# Antibody substitutions against an Alphabaculovirus endonuclease

An arginine sits in a loop of this Alphabaculovirus endonuclease, flanked by an aspartate and a leucine, at a site that also takes in strands and helices. The binder is an antibody Fv. None of these antibodies has been made or assayed, so every structure and binding effect here is computed.

Target sequence: MRHQSLYALYIIKTASRQYYTGISKNISQRFRQHQSGRGAKFLRSKTDLQLVYCSQNILCLGCALRVERRLKKRPISFKLKLIDRLINLEQLISFDCERNLCRK

Starting antibody: VH: QVQLVQSGGGVVQPGRSLKLSCLASGYSKTYEMMNWVKQRPGRGLEWIGRIHVRYGVTHYNQDFKDRFTISRDKSKNTLYLQMNSLRPEDTAVYYCARSEAMYLTDWGQGTLVTVSS VL: DIQMTQSPSTLSASVGDRVTITCKASENVNYFLSWYQQKPGKAPKLLIYGIIMLDTGVPSRFSGSGSGTDFTLTISSLQPDDFATYYCGQGIRNWQTFGQGTKVEVK

Backbone model:
């Protein structure tokens, strides 16, 4: 696990107001993949994608996967609170990370 | 599609108060962040603060929080800026702006406030 | 809290010129860097969000680039409609801050 790049959690809004949750080490590259139809299947048929949330790149892979899974289970109203910064990322993860893997 | 129509400006004497209004129209009513931005003549943009329309939670630029209050009336889709103890340096155009996420996506036309004796 | 410094403050240019405006943030703003265009007597308009993403209806001659704390707005071939003042802005925390603006004016 040496040299592991850290992940950001992000949320993309579609023109039809659907919200896609993902994780990435490089959101700029990943977002371009989504726009070009080379990314997630859910987004391939969608137009006017908008990045509406992106955390700092502070999550190790394990924590990123856990946060992604927990957020995907939450209702849209909860995702909107995260987007609008009414809650922060740590409130999605109520557990300690191995400190030498997160918190770049 | 979202439109923001502002009103309530004018000329006032120093030390007085003024309440600006911003009427929102469009179809995203309850999940919006609404902001106020100040622009002095010939100057740049200065963020005053914002309110989450649904939850009423506010955040302020420290330079304004003692004298300015942001509020809203959800039933009228209207955002307010209450400005107290006005000073000559408060002379500016005041914009309301809608944000989704942290991008100021839609702006009102601006309201001029002139504070002079 | 986060300061945004633009340069230059004023830029004289001719139609057809390549125009470059820079913006430096005092802290990492991650992906939440936006550019706004304002013409005299008008409200600002969102131009670019997420460092690189053109808002709907923005011409492709506009582009954004950068990462971390250093960002650039580029107009590849300046048009008459592009003489305006440009602001960078960030919203990574619970508040917005703007650069002081860059006025692009006729040479």
């Amino acid at each position: 696990m040496r040299h592991q790049s850290l992940y950001a959690l992000y949320i993309i809004k579609t023109a039809s107001r659907q919200y896609y949750t993902g994780i990435s080490k490089n959101i700029s590259q990943r977002f371009r993949q989504h726009q070009s139809g080379r990314g997630a299947k859910f987004l391939r048929s969608k137009t006017d994608l908008q990045l509406v949330y992106c955390s700092q790149n502070i999550l190790c892979l394990g924590c990123a996967l856990r946060v992604e899974r927990r957020l995907k289970k939450r209702p849209i109203s909860f995702k909107l609170k995260l987007i609008d910064r009414l809650i922060n990322l740590e409130q999605l993860i109520s557990f300690d990370c191995e400190r030498n893997l997160c918190r770049k | 599609q979202v439109q923001l129509v502002q009103s309530g400006g004018g000329v006032v004497q120093p030390g007085r108060s003024l309440k600006l209004s911003c009427l929102a129209s469009g179809y995203s009513k309850t999940y919006e962040m609404m902001n106020w931005v100040k622009q002095r003549p010939g100057r740049g943009l200065e963020w005053i603060g914002r309110i989450h329309v649904r939850y009423g939670v506010t955040h302020y630029n420290q330079d304004f929080k003692d004298r300015f209050t942001i509020s809203r009336d959800k039933s009228k889709n209207t955002l307010y800026l209450q400005m107290n103890s006005l000073r000559p340096e408060d002379t500016a155009v005041y914009y309301c702006a809608r944000s989704e996420a942290m991008y100021l996506t839609d702006w009102g036309q601006g309201t001029l406030v002139t504070v002079s004796s | 809290d986060i300061q945004m410094t633009q340069s230059p403050s004023t830029l004289s240019a001719s139609v057809g010129d390549r125009v470059t405006i820079t913006c430096k943030a005092s802290e990492n703003v991650n992906y939440f860097l936006s550019w706004y265009q304002q013409k005299p007597g008008k409200a600002p308009k969102l131009l670019i969000y997420g460092i690189i993403m053109l808002d709907t209806g923005v011409p492709s001659r506009f582009s954004g680039s950068g990462s971390g704390t250093d960002f650039t707005l580029t107009i590849s071939s300046l048009q008459p409609d592009d003489f305006a003042t440009y602001y960078c802005g960030q919203g990574i925390r619970n508040w917005q801050t703007f650069g002081q603006g860059t006025k692009v004016e006729v040479k």

Numbering runs sequentially along each chain. Antibody residues are marked heavy or light, and all others belong to the target. Each trial is compared with the template, the best design so far.

## Heavy Tyr55 to Leu, light Asn30 to Ser and light Tyr31 to Ile

How do three smaller side chains in CDR-H2 and CDR-L1 fare? Predicted binding is weaker. In the template, heavy Tyr55 lies against target Lys81 and Leu86, light Asn30 hydrogen-bonds to the Ser55 backbone, and light Tyr31 meets Ser28 and Leu51. Shorter replacements may not reach these partners, but the variant cannot be placed reliably.

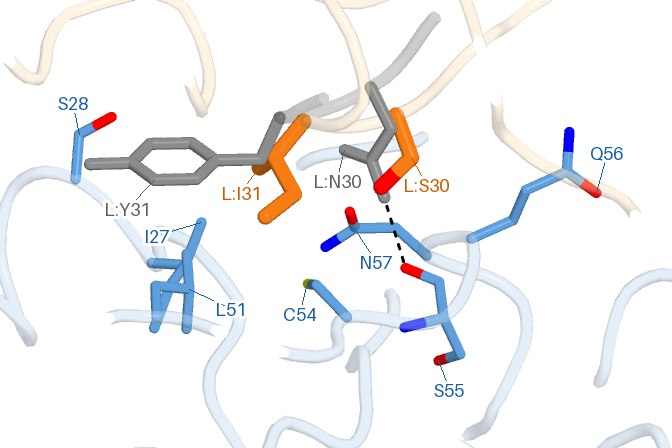
Light Tyr31 to Ile and light Asn30 to Ser near target Ser28, Leu51 and Ser55, with old side chains gray, new ones orange and target residues blue. Only one of the repeated predictions is pictured each time, with dashes for its possible hydrogen bonds; the text goes by what most predictions agree on, which may be fewer bonds.

## Heavy His52 to Tyr and light Tyr31 to Trp

What do larger aromatics do in the same loops? They underperform in silico, leaving the binding mode uncertain. Heavy His52 hydrogen-bonds to target Asp84 and touches Leu86, an arrangement a longer tyrosine might not preserve. Tryptophan could also fit differently against target Ser28 and Leu51.

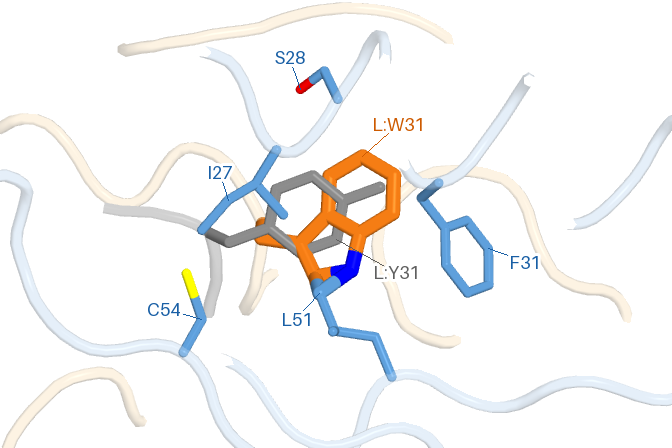
Light Tyr31 to Trp, with target Ser28, Phe31 and Leu51.

## Heavy Ser28 to Thr and heavy Ala101 to Gly

What if CDR-H1 gains a methyl group and CDR-H3 loses one? Predicted affinity falls, and no dependable complex emerges. Heavy Ser28 has no lasting contact, whereas heavy Ala101 rests on target Val52. Glycine may give up that packing and loosen the loop, though neither substitution is tried alone.

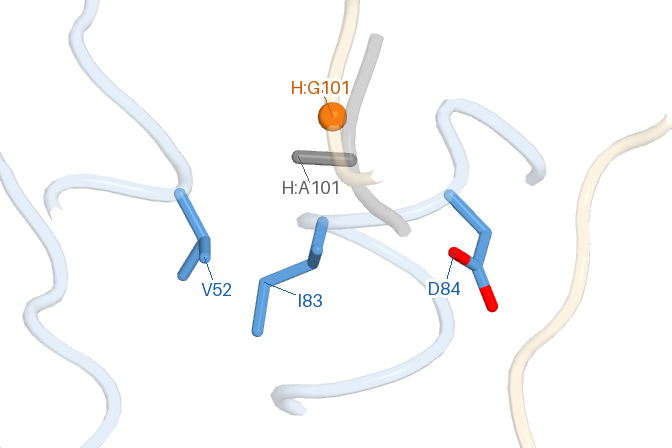
Heavy Ala101 to Gly, with target Val52, Ile83 and Asp84.

## Light Phe32 to Arg

How does a positive charge fare at this CDR-L1 position? It is expected to hurt. The phenyl ring covers target Val52, Tyr53 and Cys54, a largely nonpolar stretch of strand. Flexible, charged arginine probably matches that surface poorly, and the variant finds no convincing placement.

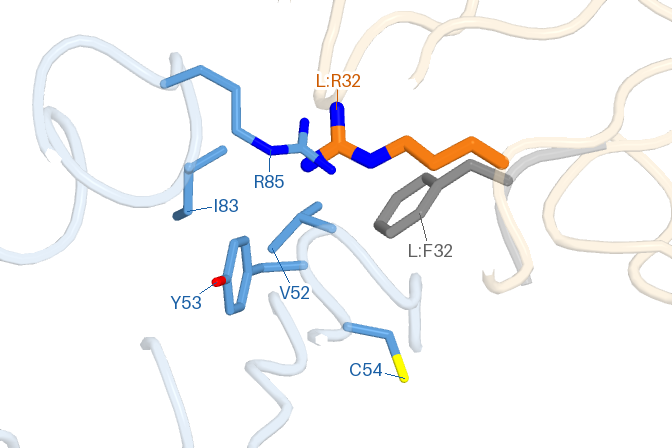
Light Phe32 to Arg, overlaid on the template's pose, with target Val52, Tyr53, Cys54 and Arg85.

## Heavy Ser28 to Thr, heavy Ala101 to Pro and light Phe32 to Asn

What comes of changing CDR-H1, CDR-H3 and CDR-L1 together? The variant underperforms in silico, with its orientation unresolved. Proline replaces the alanine touching target Val52, while small, polar asparagine replaces the ring over Val52 through Cys54. Losing the ring is a plausible cause, but the effects cannot be separated here.

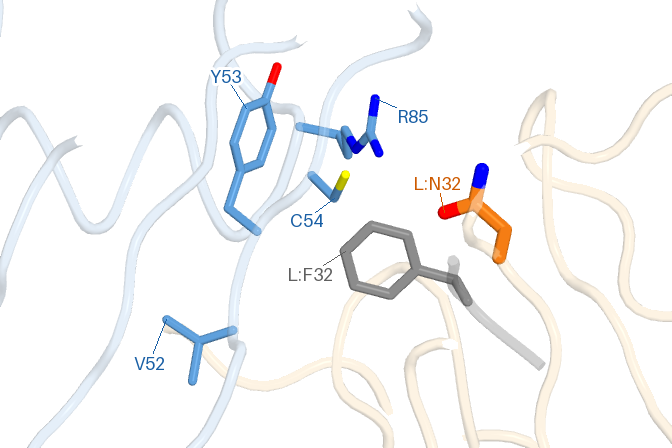
Light Phe32 to Asn, with target Val52, Tyr53, Cys54 and Arg85.

## Heavy Tyr55 to Lys

Does lysine suit this CDR-H2 position? Predicted binding is weaker, and the docking becomes unreliable. Tyrosine lies against target Lys81 and Leu86. Lysine offers no flat face to the leucine and may bring like charges together.

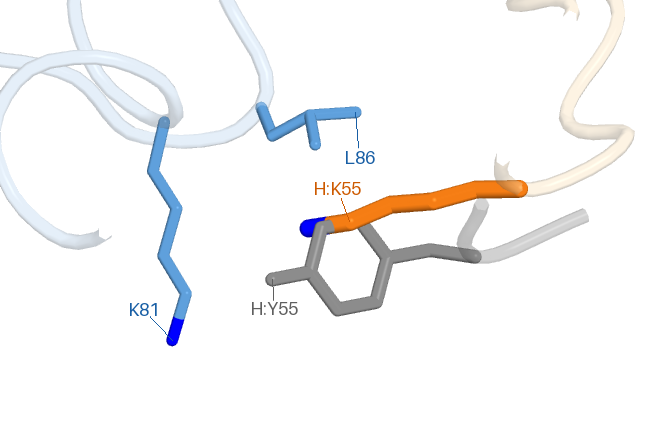
Heavy Tyr55 to Lys, with target Lys81 and Leu86.

## Heavy Ala101 to Pro and light Ile92 to Gln

What happens when both CDR3 loops change? Predicted affinity rises, and the pair enters the template. Heavy Pro101 keeps alanine's contact with target Val52 and adds Ile83, perhaps while stiffening the loop. Light Gln92 retains the hydrogen bond from its own backbone to target Arg85. Either substitution could supply the gain.

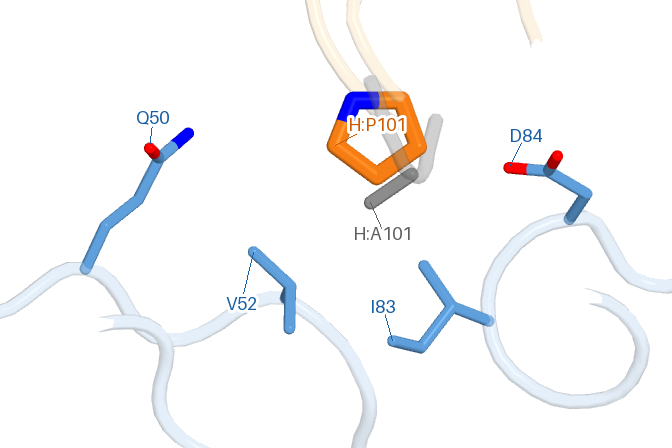
Heavy Ala101 to Pro, with target Val52, Ile83 and Asp84.

## Heavy Met33 to Ile, heavy Tyr55 to His and light Arg93 to Tyr

How does this combination across CDR-H1, CDR-H2 and CDR-L3 perform? It outperforms the template in silico, and all three substitutions carry forward. Heavy Ile33 still touches target Asp84, and heavy His55 keeps Leu86 but leaves Lys81. Where light Arg93 only grazed target Gln56 and Arg85, tyrosine hydrogen-bonds to Gln56.

Elsewhere, light Asn28 gains hydrogen bonds to target Gln56, and heavy Arg50 gains one to the Asp84 backbone. These new bonds may outweigh the loss of a salt bridge between heavy Glu100 and target Lys13.

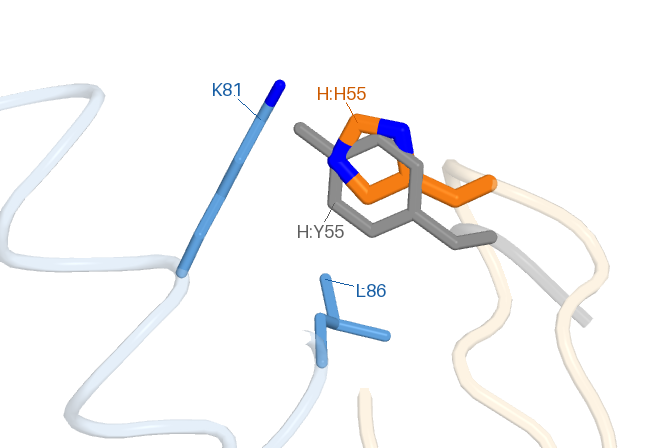
Heavy Tyr55 to His, with target Lys81 and Leu86.

## Heavy Arg50 to Ala, light Asn28 to Arg and light Phe32 to Val

What follows from these changes in CDR-H2 and CDR-L1? Predicted binding is much weaker, with no trustworthy pose. Alanine cannot make arginine's bond to the target Asp84 backbone, the incoming arginine may upset the bonds to Gln56, and valine probably covers less of Leu51 through Cys54.

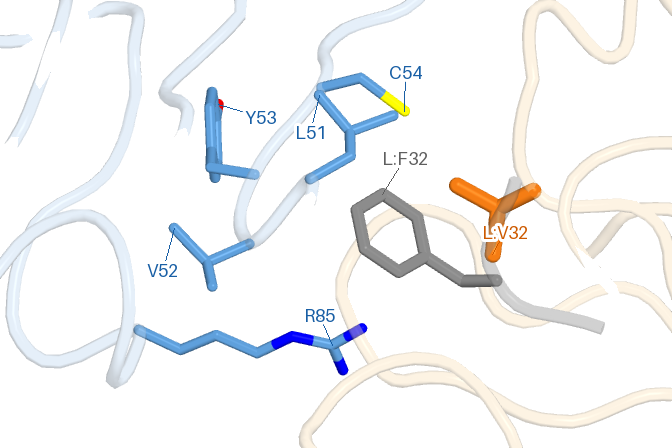
Light Phe32 to Val, with target Leu51, Val52, Tyr53 and Cys54.

## Heavy Thr30 to Gln and heavy His59 to Glu

How do longer polar side chains fare in CDR-H1 and CDR-H2? Predicted affinity falls sharply, and the antibody is no longer placed with confidence. Heavy Thr30 only brushes target Arg17, as heavy His59 does Arg85. Such faint contacts do not explain the drop.

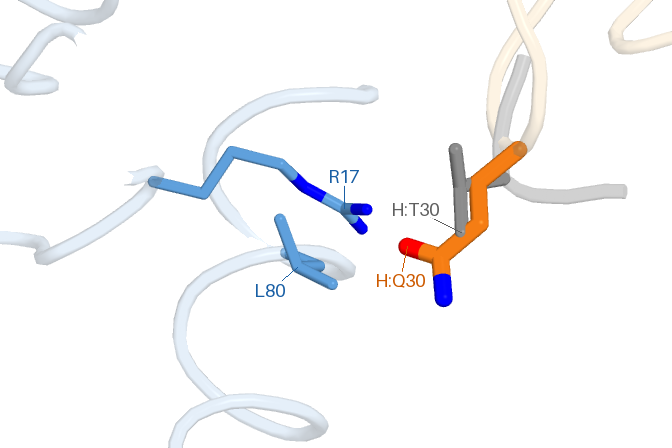
Heavy Thr30 to Gln, with target Arg17 and Leu80.

## Light Phe32 to Gly, light Tyr93 to Asn and light Asn94 to Trp

What does redistributing bulk between CDR-L1 and CDR-L3 do? It is expected to hurt. Glycine loses the ring's hold on the target strand, light Asn93 loses the bond to Gln56, and light Trp94 meets Arg85 as asparagine did.

The antibody shifts, bringing heavy Met102 onto target Leu51 and Tyr53, and light Gln92 onto Cys54. However, light Asn28 and light Asn30 lose their bonds to Gln56 and the Cys54 backbone, respectively. The new packing apparently fails to compensate.

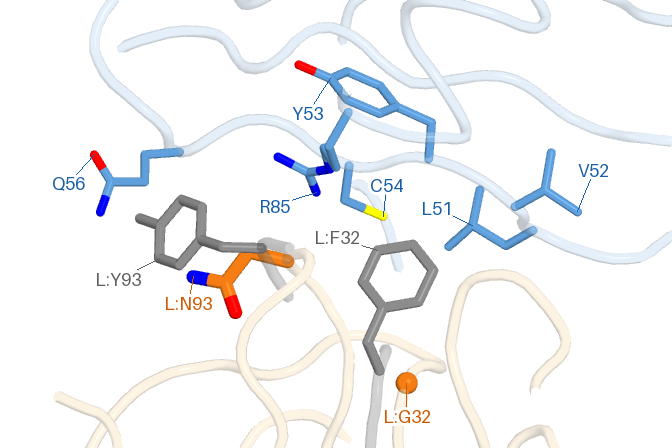
Light Phe32 to Gly and light Tyr93 to Asn, with target Leu51 through Cys54, Gln56 and Arg85.

## Light Gly91 to Ile

How does a branched side chain fare here in CDR-L3? Predicted binding is far weaker, and no credible complex forms. Glycine makes only glancing contact with target Arg85. Isoleucine may crowd the loop or disfavor a backbone shape that glycine allows.

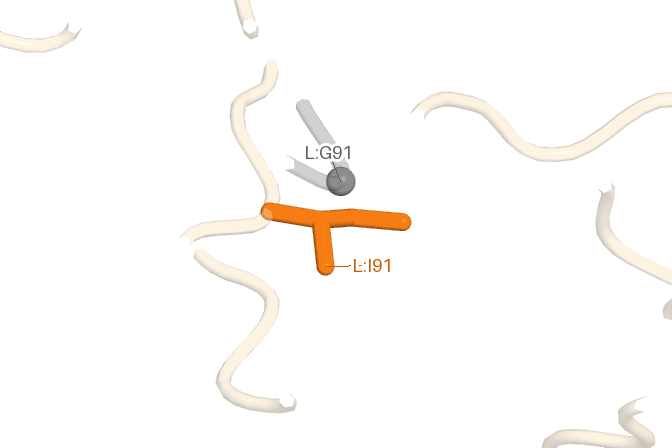
Light Gly91 to Ile, with no target residue near enough to draw.

## Light Phe32 to Asn

What does this CDR-L1 substitution do alone? Predicted affinity falls steeply, leaving the pose undetermined. Asparagine presumably cannot replace the ring's broad contact with target Leu51 through Cys54. That reading also fits the variants carrying arginine, valine or glycine here.

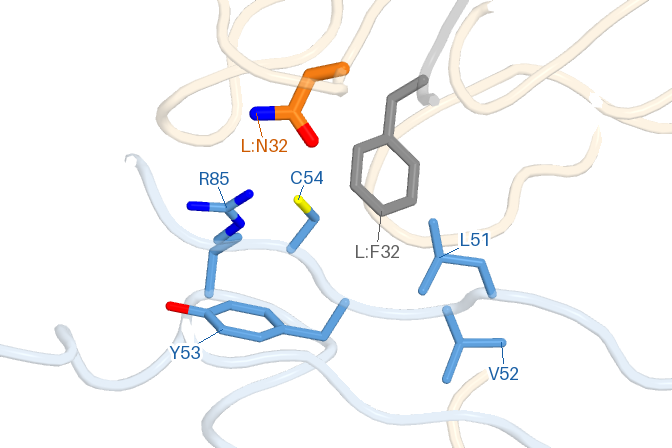
Light Phe32 to Asn, with target Leu51, Val52, Tyr53 and Cys54.

## Heavy Tyr31 to His, heavy Arg50 to Lys and light Tyr31 to Val

What is the effect of replacing two CDR1 tyrosines and a CDR-H2 arginine? The variant underperforms badly in silico and cannot be docked convincingly. Heavy Tyr31 has no persistent contact in this template. Lysine may miss arginine's bond to the target Asp84 backbone, and valine may be too small to span Ser28, Phe31 and Leu51.

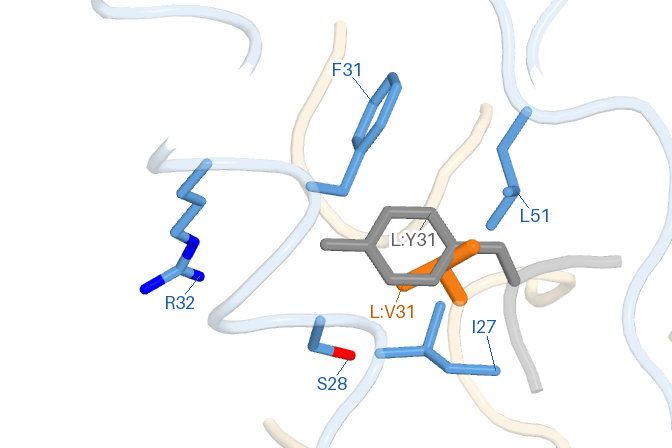
Light Tyr31 to Val, with target Ser28, Phe31 and Leu51.

## Light Ile52 to Ser

What does a small polar residue do in CDR-L2? It is expected to help, and it joins the template. Neither side chain touches the target consistently, but the salt bridge between heavy Glu100 and target Lys13 returns. The effect seems indirect, and the contacts do not reveal how it arises.

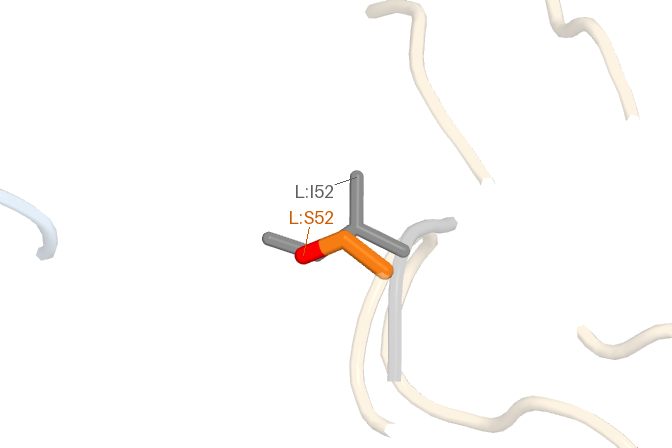
Light Ile52 to Ser, with no target residue within drawing range.

## Heavy Tyr31 to Asp, heavy His55 to Leu and light Asn94 to Pro

How does this trio in CDR-H1, CDR-H2 and CDR-L3 compare? Predicted binding is much weaker. Heavy Tyr31 now lies against target Asp84, whereas aspartate, possibly repelled, merely skims Leu80. Leucine keeps little of histidine's contact with target Leu86, while light Pro94 still meets Arg85. The two heavy-chain losses are likely contributors, though neither is isolated.

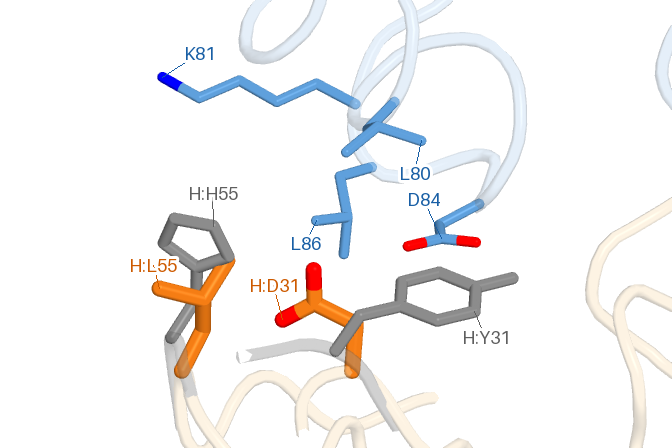
Heavy Tyr31 to Asp and heavy His55 to Leu, with target Leu80, Lys81, Asp84 and Leu86.

## What this target wants from a binder

The best design carries heavy Met33 to Ile, Tyr55 to His and Ala101 to Pro, with light Ile52 to Ser, Ile92 to Gln and Arg93 to Tyr. Its predicted binding is far stronger than the starting antibody's, although the modelled interface is only moderately certain.

Final antibody: VH: QVQLVQSGGGVVQPGRSLKLSCLASGYSKTYEIMNWVKQRPGRGLEWIGRIHVRHGVTHYNQDFKDRFTISRDKSKNTLYLQMNSLRPEDTAVYYCARSEPMYLTDWGQGTLVTVSS VL: DIQMTQSPSTLSASVGDRVTITCKASENVNYFLSWYQQKPGKAPKLLIYGISMLDTGVPSRFSGSGSGTDFTLTISSLQPDDFATYYCGQGQYNWQTFGQGTKVEVK

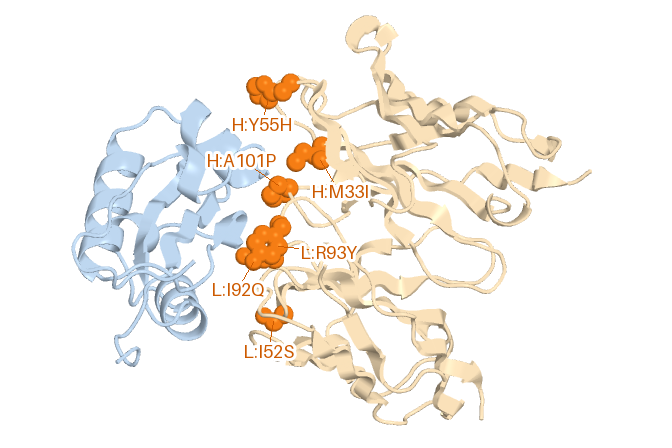
The final complex, with the target pale blue, the antibody pale orange and side chains that differ from the start as orange spheres.

The predictions most clearly favor phenylalanine at light 32, covering target Leu51 through Cys54, and glycine at light 91, whose backbone bonds to Arg85 in the final model. Evidence from combined substitutions supports keeping light Tyr31 against target Ser28, Phe31 and Leu51, and heavy Pro101 against Ile83.

Around target Asp84, they favor the hydrogen-bonding heavy Arg50 and heavy His52, with packing from heavy Tyr31 and heavy Ile33. Target Leu86 appears to suit a ring at heavy 55. Neutral polar groups serve Cys54 through Gln56: light Asn30 and light Gln92 bond to the target backbone, while light Asn28 and light Tyr93 engage Gln56. Acidic heavy Glu100 pairs with target Lys13, and serine is favored over isoleucine at light 52.

The predictions argue against removing the ring at light 32, adding branched bulk at light 91 or placing lysine near target Lys81. More tentatively, they discourage an acid beside target Asp84 and changing heavy Thr30 and heavy His59 together, however peripheral they look.